The target was an acyl carrier protein from Bacteroidota, with this sequence: MENIKTDLINILKKYTLAKDVWKNFNENSSIISDLKINSARIVDIVIDLEEKYDIEITDEELEKLTCFKDIVKLIDSKIN

The starting design was a nanobody of 112 residues: EVQLVESGGGLVQAGGSLRLSCVASGITLANSANAWYRQPPGNERDWVATIYRSVTVYADSVKGRFTVSRDNAKNTLYLQMNSLEPEDTATYYCWDRAADIWGQGTLVTVSS

Structure prediction before any mutation:
């Protein structure tokens, strides 16, 4: 769980344009509205996650990836 | 050899339409995410659109005007560009994420 959170933060930082958004970061932070990640980068993030953990995130699951905590839960459910 | 080849660029008047094609060889586009980028004269490459499985995503500047699609049987990525504006003038590139390769580009010029 803690390794998942660290890995996800590192992946998200690759796509964050405004670095000051991390000052207010919490587990409920929205990827688009709070971290200000371009919605186009969601596909890149999903693919990074699929490659990192050797998992498949379905199109339905991809559409539901909105906040940090939910992404962590999804990854955890697929590897455990 | 792995290769992406774009085609379909040209000169078009504002308000017009073009369809770009990107034919892949040596790789299977459907196994990856595929994207269109564009490079306006004297500027850096900007992301335009991505297709991954059944999901498509677009830059805000092209939403509602451009449509990305893929014909897996022809191993070809398409970009349908409608309601073209002079600001759409650029060299358009296709990209395959898994292989991390680019095509050579096709020039689109939109005149007013």
């Amino acid at each position: 769980m803690e390794n998942i959170k660290t890995d996800l933060i590192n992946i998200l930082k690759k796509y964050t344009l405004a670095k000051d958004v991390w000052k207010n970061f919490n587990e409920n932070s929205s990827i688009i509205s709070d971290l200000k990640i371009n919605s186009a980068r969601i596909v890149d993030i999903v693919i990074d996650l699929e490659e990192k953990y050797d998992i498949e995130i379905t199109d339905e699951e991809l559409e539901k990836l909105t906040c940090f905590k939910d992404i962590v839960k999804l990854i955890d459910s697929k590897i455990n | 050899e792995v290769q992406l080849v774009e085609s379909g660029g040209g000169l078009v008047q504002a308000g017009g339409s073009l369809r770009l094609s990107c034919v892949a060889s040596g790789i299977t586009l459907a196994n990856s995410a595929n994207a269109w980028y564009r490079q306006p004269p004297g500027n850096e490459r900007d992301w335009v659109a991505t297709i991954y499985r059944s999901v498509t995503v677009y830059a805000d500047s092209v939403k509602g005007r451009f449509t990305v699609s893929r014909d897996n049987a022809k191993n070809t990525l398409y970009l349908q560009m409608n309601s073209l504006e002079p600001e759409d003038t650029a060299t358009y590139y296709c990209w395959d994420r898994a292989a991390d390769i680019w095509g050579q580009g096709t020039l689109v010029t939109v005149s007013s």

Residues are numbered sequentially along each chain, not by an antibody scheme. All structures and binding effects described here, however plausible, were computed rather than measured.

The nanobody sat against a largely helical, acidic surface. Its framework residue W47 rested on target A40, and CDR2 residue T50 on target V43. Also in CDR2, Y52 lay against target V43, I47 and L62 and hydrogen-bonded to E50. Binder R53 formed salt bridges with target E50 and D59 and a hydrogen bond to the backbone of target I57. Binder S54 hydrogen-bonded to target D59, while V55 leaned on target D59 and L62. From CDR3, R97 paired with target D44 and D48 and lay along I47.

## Variant 1: position 54

Once S was changed to R at position 54 in CDR2, the nanobody became a weaker predicted binder. The serine had hydrogen-bonded to target D59, partly through its backbone. Arginine offered a complementary charge but may have been too long, and the variant could not be placed reliably. The starting design remained the working design.

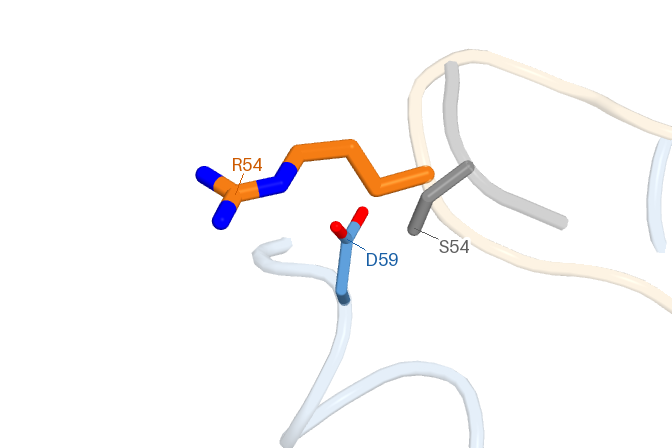
S to R at position 54 beside target D59, with the old side chain in gray, the new one in orange and target residues in blue. Here and below, any dashes link polar atoms that lie close in one sampled model; the text follows the consensus of the predictions, so the two can differ.

## Variant 2: position 97

The predicted effect of R to I at position 97 in CDR3 was unfavorable. Isoleucine could in principle have kept the nonpolar contact with target I47, but not the salt bridges to D44 and D48. No dependable binding mode emerged, and arginine was retained.

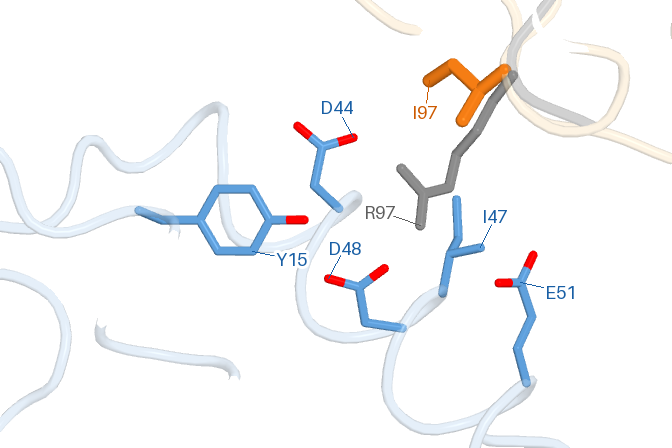
R to I at position 97, overlaid on the earlier pose, with target D44, I47 and D48.

## Variant 3: positions 28, 30 and 55

With T to I at position 28, A to S at position 30 and V to I at position 55, the variant was a much stronger predicted binder and became the working design. The two CDR1 positions made no lasting target contact before or after. In CDR2, I55 met target D59 and L62 as valine had, perhaps filling the space better. Binder R53 gained contact with target E56 but lost its salt bridge to D59, and binder S54 lost its backbone hydrogen bond. No single change could be credited.

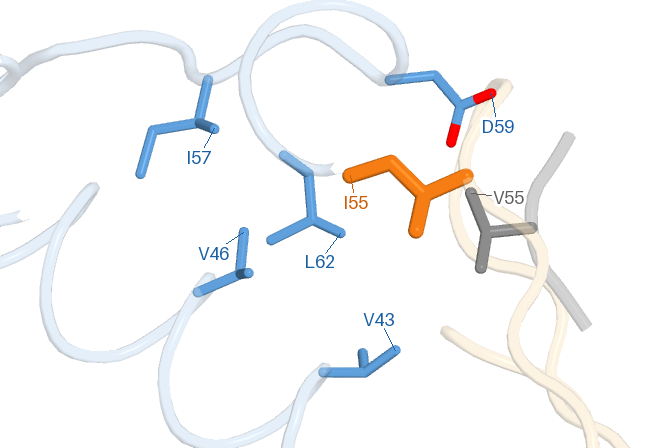
V to I at position 55, with target V43, V46, D59 and L62.

## Variant 4: position 52

The mutant carrying Y to G at position 52 was expected to bind far less avidly than the working design and was dropped. The tyrosine ring had covered target V43 and I47 while its hydroxyl reached E50. Glycine could do neither, and the model found no convincing placement.

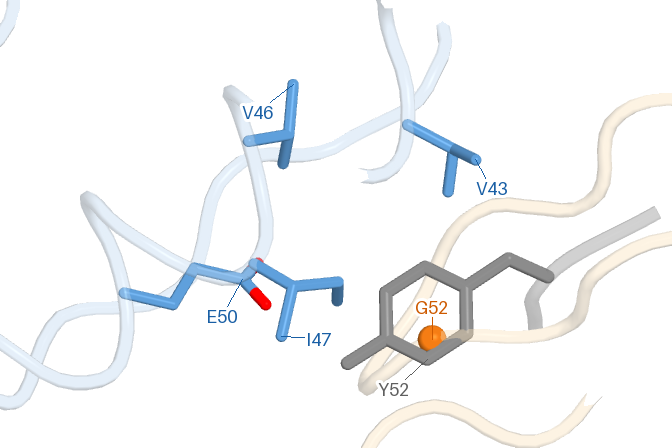
Y to G at position 52, with target V43, V46, I47 and E50.

## Variant 5: position 52

Changing Y to W at position 52 made the nanobody a much weaker binder in the prediction, so tyrosine stayed. Tryptophan was still aromatic, but its larger ring and differently placed hydrogen-bond donor probably could not fit against target V43 and I47 while reaching E50. The complex was left poorly defined.

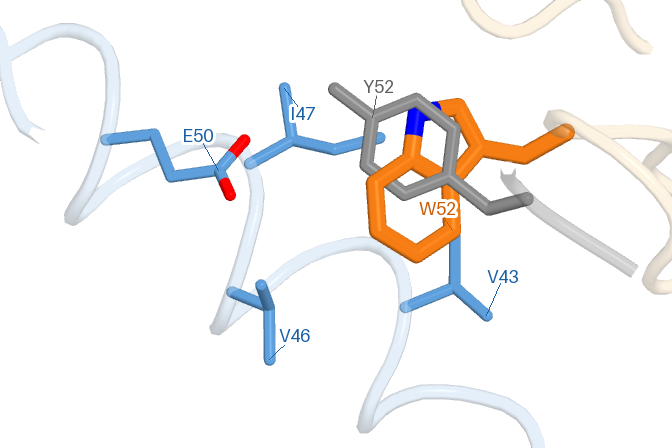
Y to W at position 52, with target V43, V46, I47 and E50.

## Variant 6: position 52

For Y to E at position 52, the computed effect was strongly unfavorable, and the change was discarded. Glutamate would have brought a negative charge close to target E50 and the nonpolar V43 and I47, a likely mismatch with both. Its orientation on the target was uncertain.

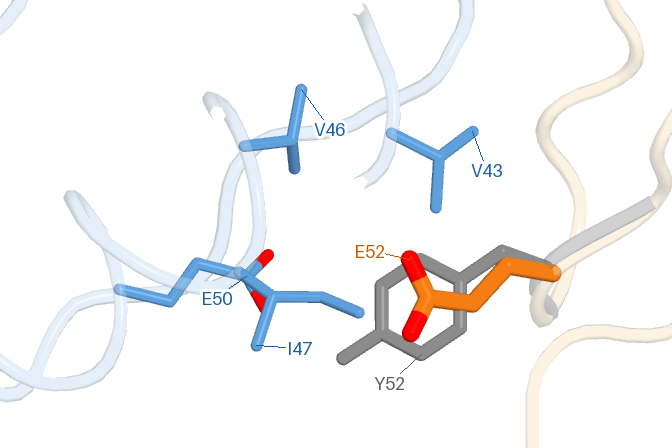
Y to E at position 52, overlaid on the earlier pose, with target V43, I47 and E50.

## Variant 7: position 52

The variant with Y to Q at position 52 was a far weaker predicted binder and was not kept. Glutamine could donate a hydrogen bond to target E50 but had no ring to cover V43 and I47, and no reliable complex resulted. The position appeared to need both tyrosine's shape and its hydroxyl.

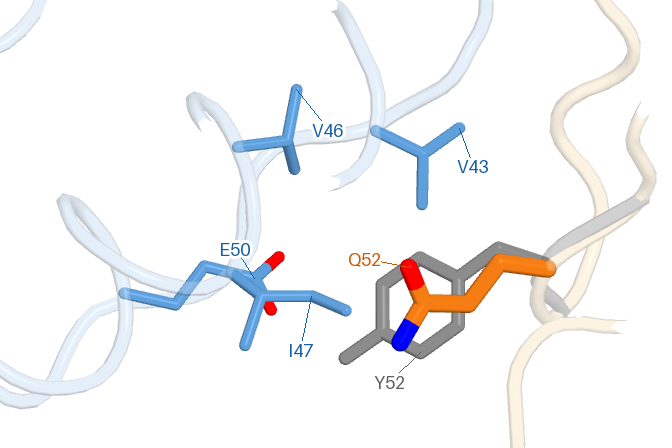
Y to Q at position 52, overlaid on the earlier pose, with target V43, I47 and E50.

## Variant 8: positions 54, 55 and 57

The mutant combining S to G at position 54, I to V at position 55 and V to I at position 57 was expected to bind much less avidly and was set aside. Among these CDR2 residues, S54 had grazed target D59, I55 had rested on D59 and L62, and V57 had brushed S39, I42 and V43. Added flexibility at 54 or lost bulk at 55 may have mattered, but no trustworthy structure emerged and the effects could not be separated.

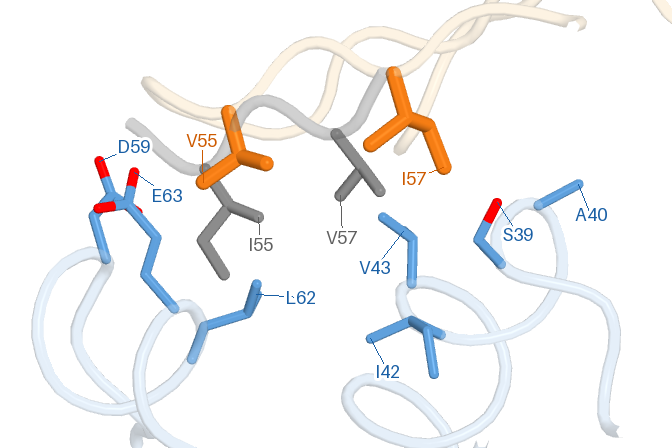
I to V at position 55 and V to I at position 57, with target I42, V43, D59 and L62.

## Variant 9: position 54

Once S was changed to M at position 54, predicted binding became much weaker, with no settled orientation. Although serine only grazed target D59, both methionine and arginine had fared worse, suggesting that long side chains did not suit this spot. Serine was retained.

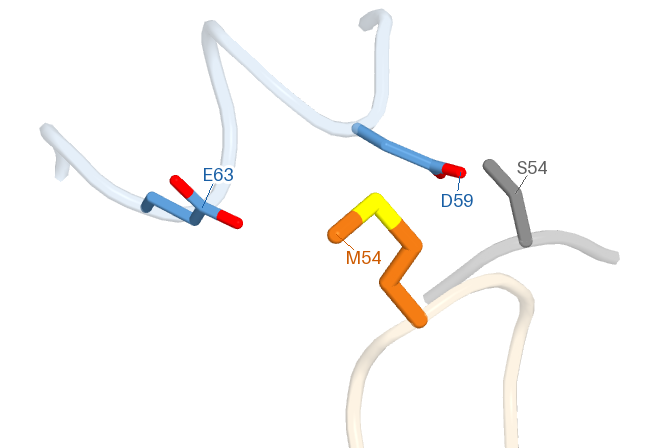
S to M at position 54, with target D59 and E63.

## Variant 10: position 33

The modelled effect of A to Y at position 33 in CDR1 was strongly unfavorable, and alanine stayed. It had made only marginal contact with target V43. The variant could not be positioned with confidence, possibly because the gap was too narrow for a ring.

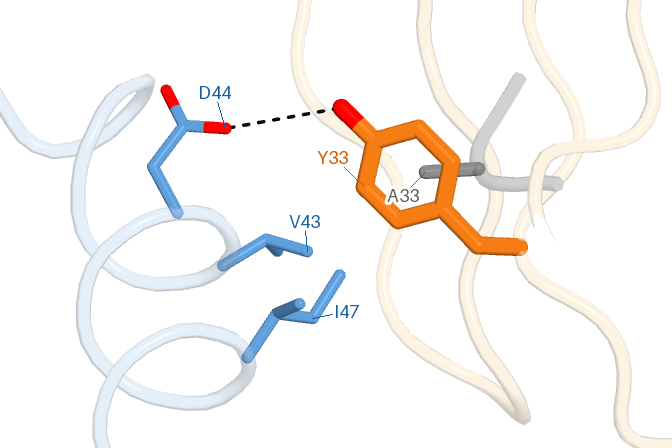
A to Y at position 33, with target V43, D44 and I47.

## Variant 11: position 57

With V to N at position 57, the variant was a much poorer predicted binder and was dropped. Valine had lightly touched target S39, I42 and V43. A polar amide probably suited this mostly nonpolar patch badly, and no clear binding mode was found.

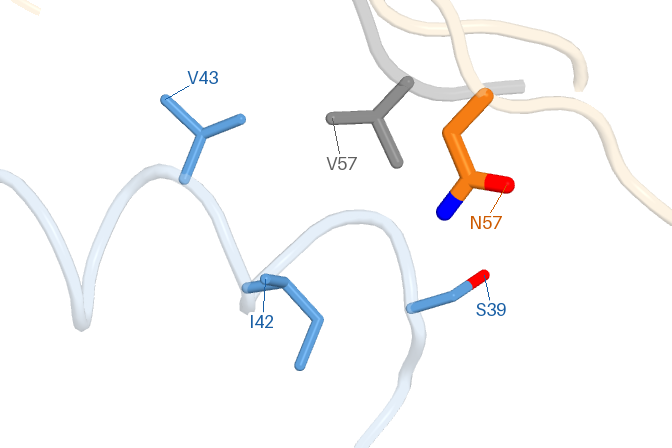
V to N at position 57, with target S39, I42 and V43.

## Variant 12: position 57

The mutant carrying V to I at position 57 was expected to bind more avidly and became the working design. Isoleucine's extra carbon turned a glancing contact into firm packing against target V43, which plausibly explained the gain. The same change had appeared in variant 8, pointing to its companions there as the likely cause of that loss.

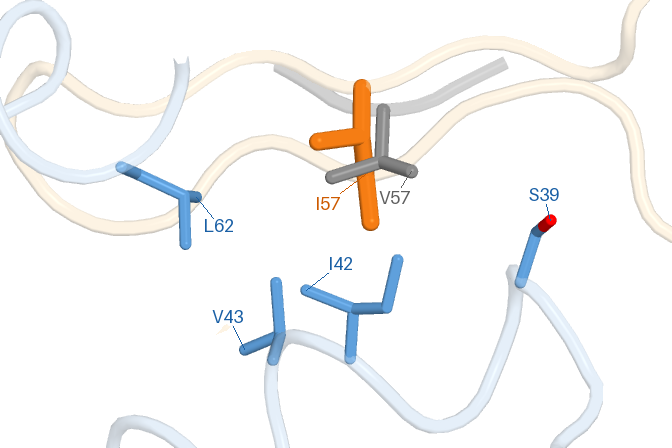
V to I at position 57, with target S39, I42, V43 and L62.

## Variant 13: position 55

Changing I to L at position 55 made the nanobody a weaker predicted binder, so isoleucine stayed. Leucine kept the contacts with target D59 and L62, reached V46 and added a backbone hydrogen bond to D59. These contacts did not explain the decline; isoleucine's branching near the backbone may have suited the loop better.

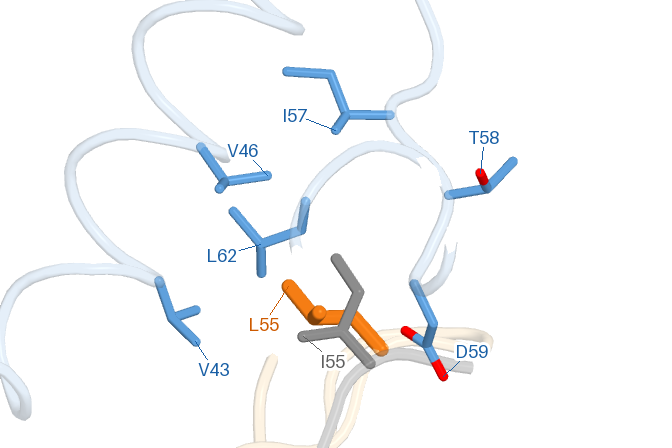
I to L at position 55, with target V46, D59 and L62.

## Variant 14: position 97

For R to Y at position 97, the predicted effect was strongly unfavorable, and the change was discarded. Arginine had paired with target D44 and lain along I47. Like isoleucine, tyrosine removed the positive charge and left the placement uncertain, suggesting that the salt bridge mattered.

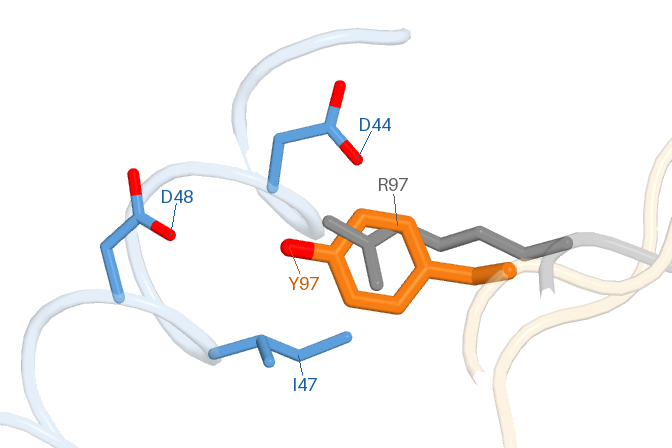
R to Y at position 97, with target D44, I47 and D48.

## Variant 15: position 56

The variant with T to I at position 56 in CDR2 was a stronger predicted binder and became the working design. Threonine had grazed target D59, whereas isoleucine made no persistent target contact. Neighboring binder S54 now settled against D59, so the benefit may have come indirectly, through the shape of the loop.

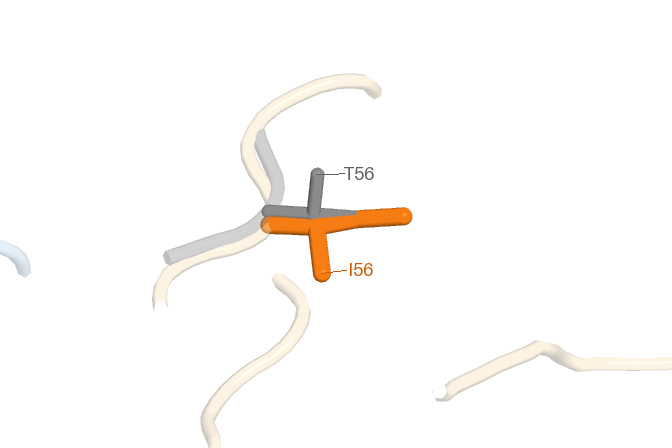
T to I at position 56, with no target residue near enough to be drawn.

## Variant 16: positions 33, 52 and 54

The mutant combining A to L at position 33, Y to K at position 52 and S to N at position 54 was expected to bind far less avidly and was not kept. Binder A33 had skimmed target V43 and I47, and S54 had rested on D59. Binder Y52 had covered target V43, V46 and I47 and bonded to E50. Losing tyrosine might have sufficed, given the earlier variants, but the complex was ill defined and no change was isolated.

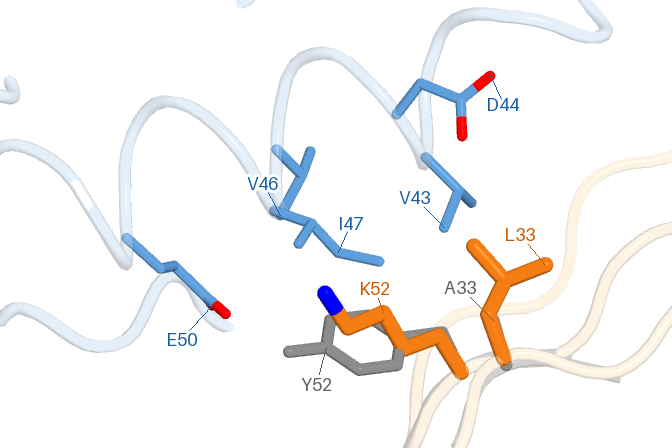
Y to K at position 52 and A to L at position 33, overlaid on the earlier pose, with target V43, I47 and E50.

## Variant 17: position 50

Once T was changed to Y at position 50 in CDR2, the nanobody became a much weaker predicted binder. Threonine had fitted against target V43, where a large ring probably crowded the helix. No credible arrangement emerged, and threonine was retained.

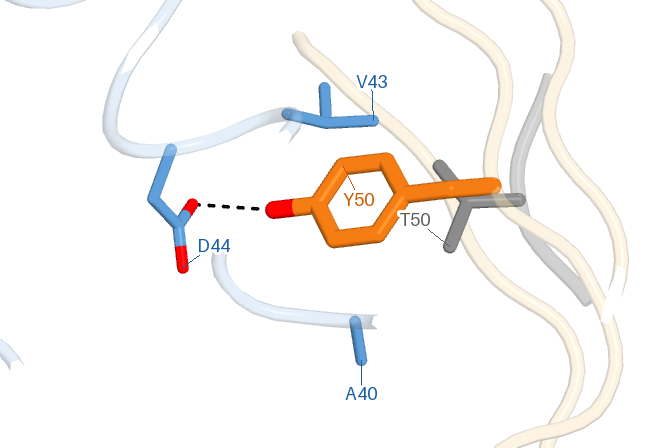
T to Y at position 50, with target A40, V43 and D44.

## Variant 18: position 55

The computed effect of I to Y at position 55 was strongly unfavorable, and isoleucine stayed. Tyrosine kept target L62 but exchanged D59 for V43, and binder Y52 lost contact with target V46. Binder S54 traded its packing against target D59 for a hydrogen bond, and binder R97 regained its salt bridge to target D48. The ring seemed to disturb the nonpolar fit more than these polar gains could offset.

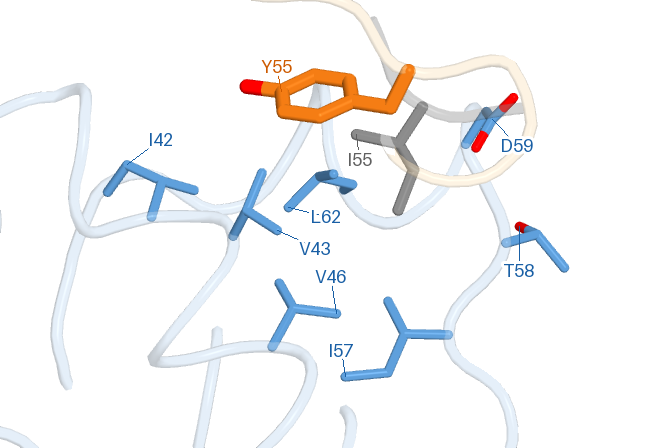
I to Y at position 55, with target V43, V46, D59 and L62.

## Variant 19: positions 50, 52 and 55

With T to Q at position 50, Y to R at position 52 and I to W at position 55, the variant was a far weaker predicted binder and was dropped. The changes replaced the side chains that had met target V43, V46, I47, E50, D59 and L62, and the model could not settle on a complex. Each position had already responded badly to other changes, but their shares here were unknown.

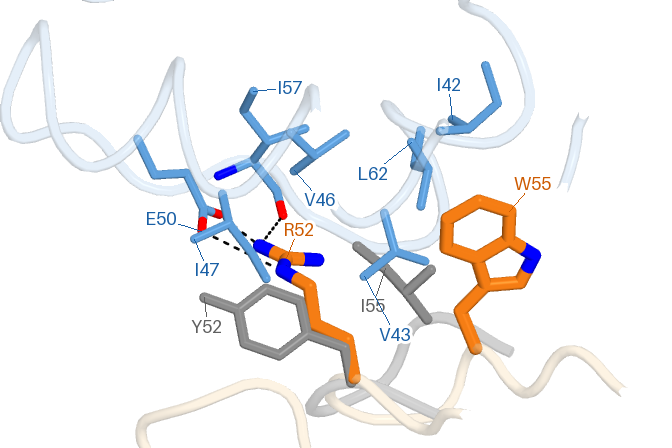
Y to R at position 52 and I to W at position 55, with target V43, I47, E50 and L62.

## The final design

The best design overall was variant 15: EVQLVESGGGLVQAGGSLRLSCVASGIILSNSANAWYRQPPGNERDWVATIYRSIIIYADSVKGRFTVSRDNAKNTLYLQMNSLEPEDTATYYCWDRAADIWGQGTLVTVSS

It carried isoleucine at positions 28, 55, 56 and 57 and serine at position 30. It was predicted to bind far better than the starting design, and its interface was modelled with moderate confidence.

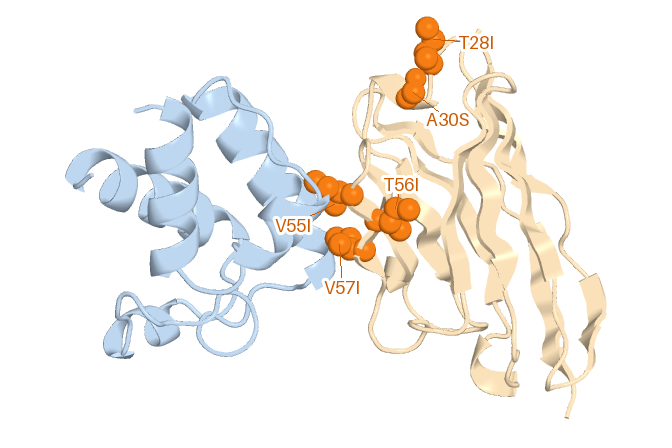
The whole final complex, with the target in pale blue, the binder in pale orange and side chains that differ from the start as orange spheres.

The predictions favored a close nonpolar fit around target V43, flanked by positive charge, with CDR2 carrying most of the interface. Binder position 52 needed tyrosine to cover target V43, V46 and I47 and hydrogen-bond to E50. Isoleucine was preferred at binder 55, against target D59 and L62, at binder 57, against target I42 and V43, and at binder 56, outside direct contact. Arginine at binder 97 paired with target D44. Binder R53, paired with target E50 and E56, and W47, against target S39 and A40, were part of the interface but were never varied.

The predictions argued against bulky side chains at binder positions 33, 50 and 54, leucine or a ring at 55, a polar amide at 57, and loss of the charge at 97 or the tyrosine at 52.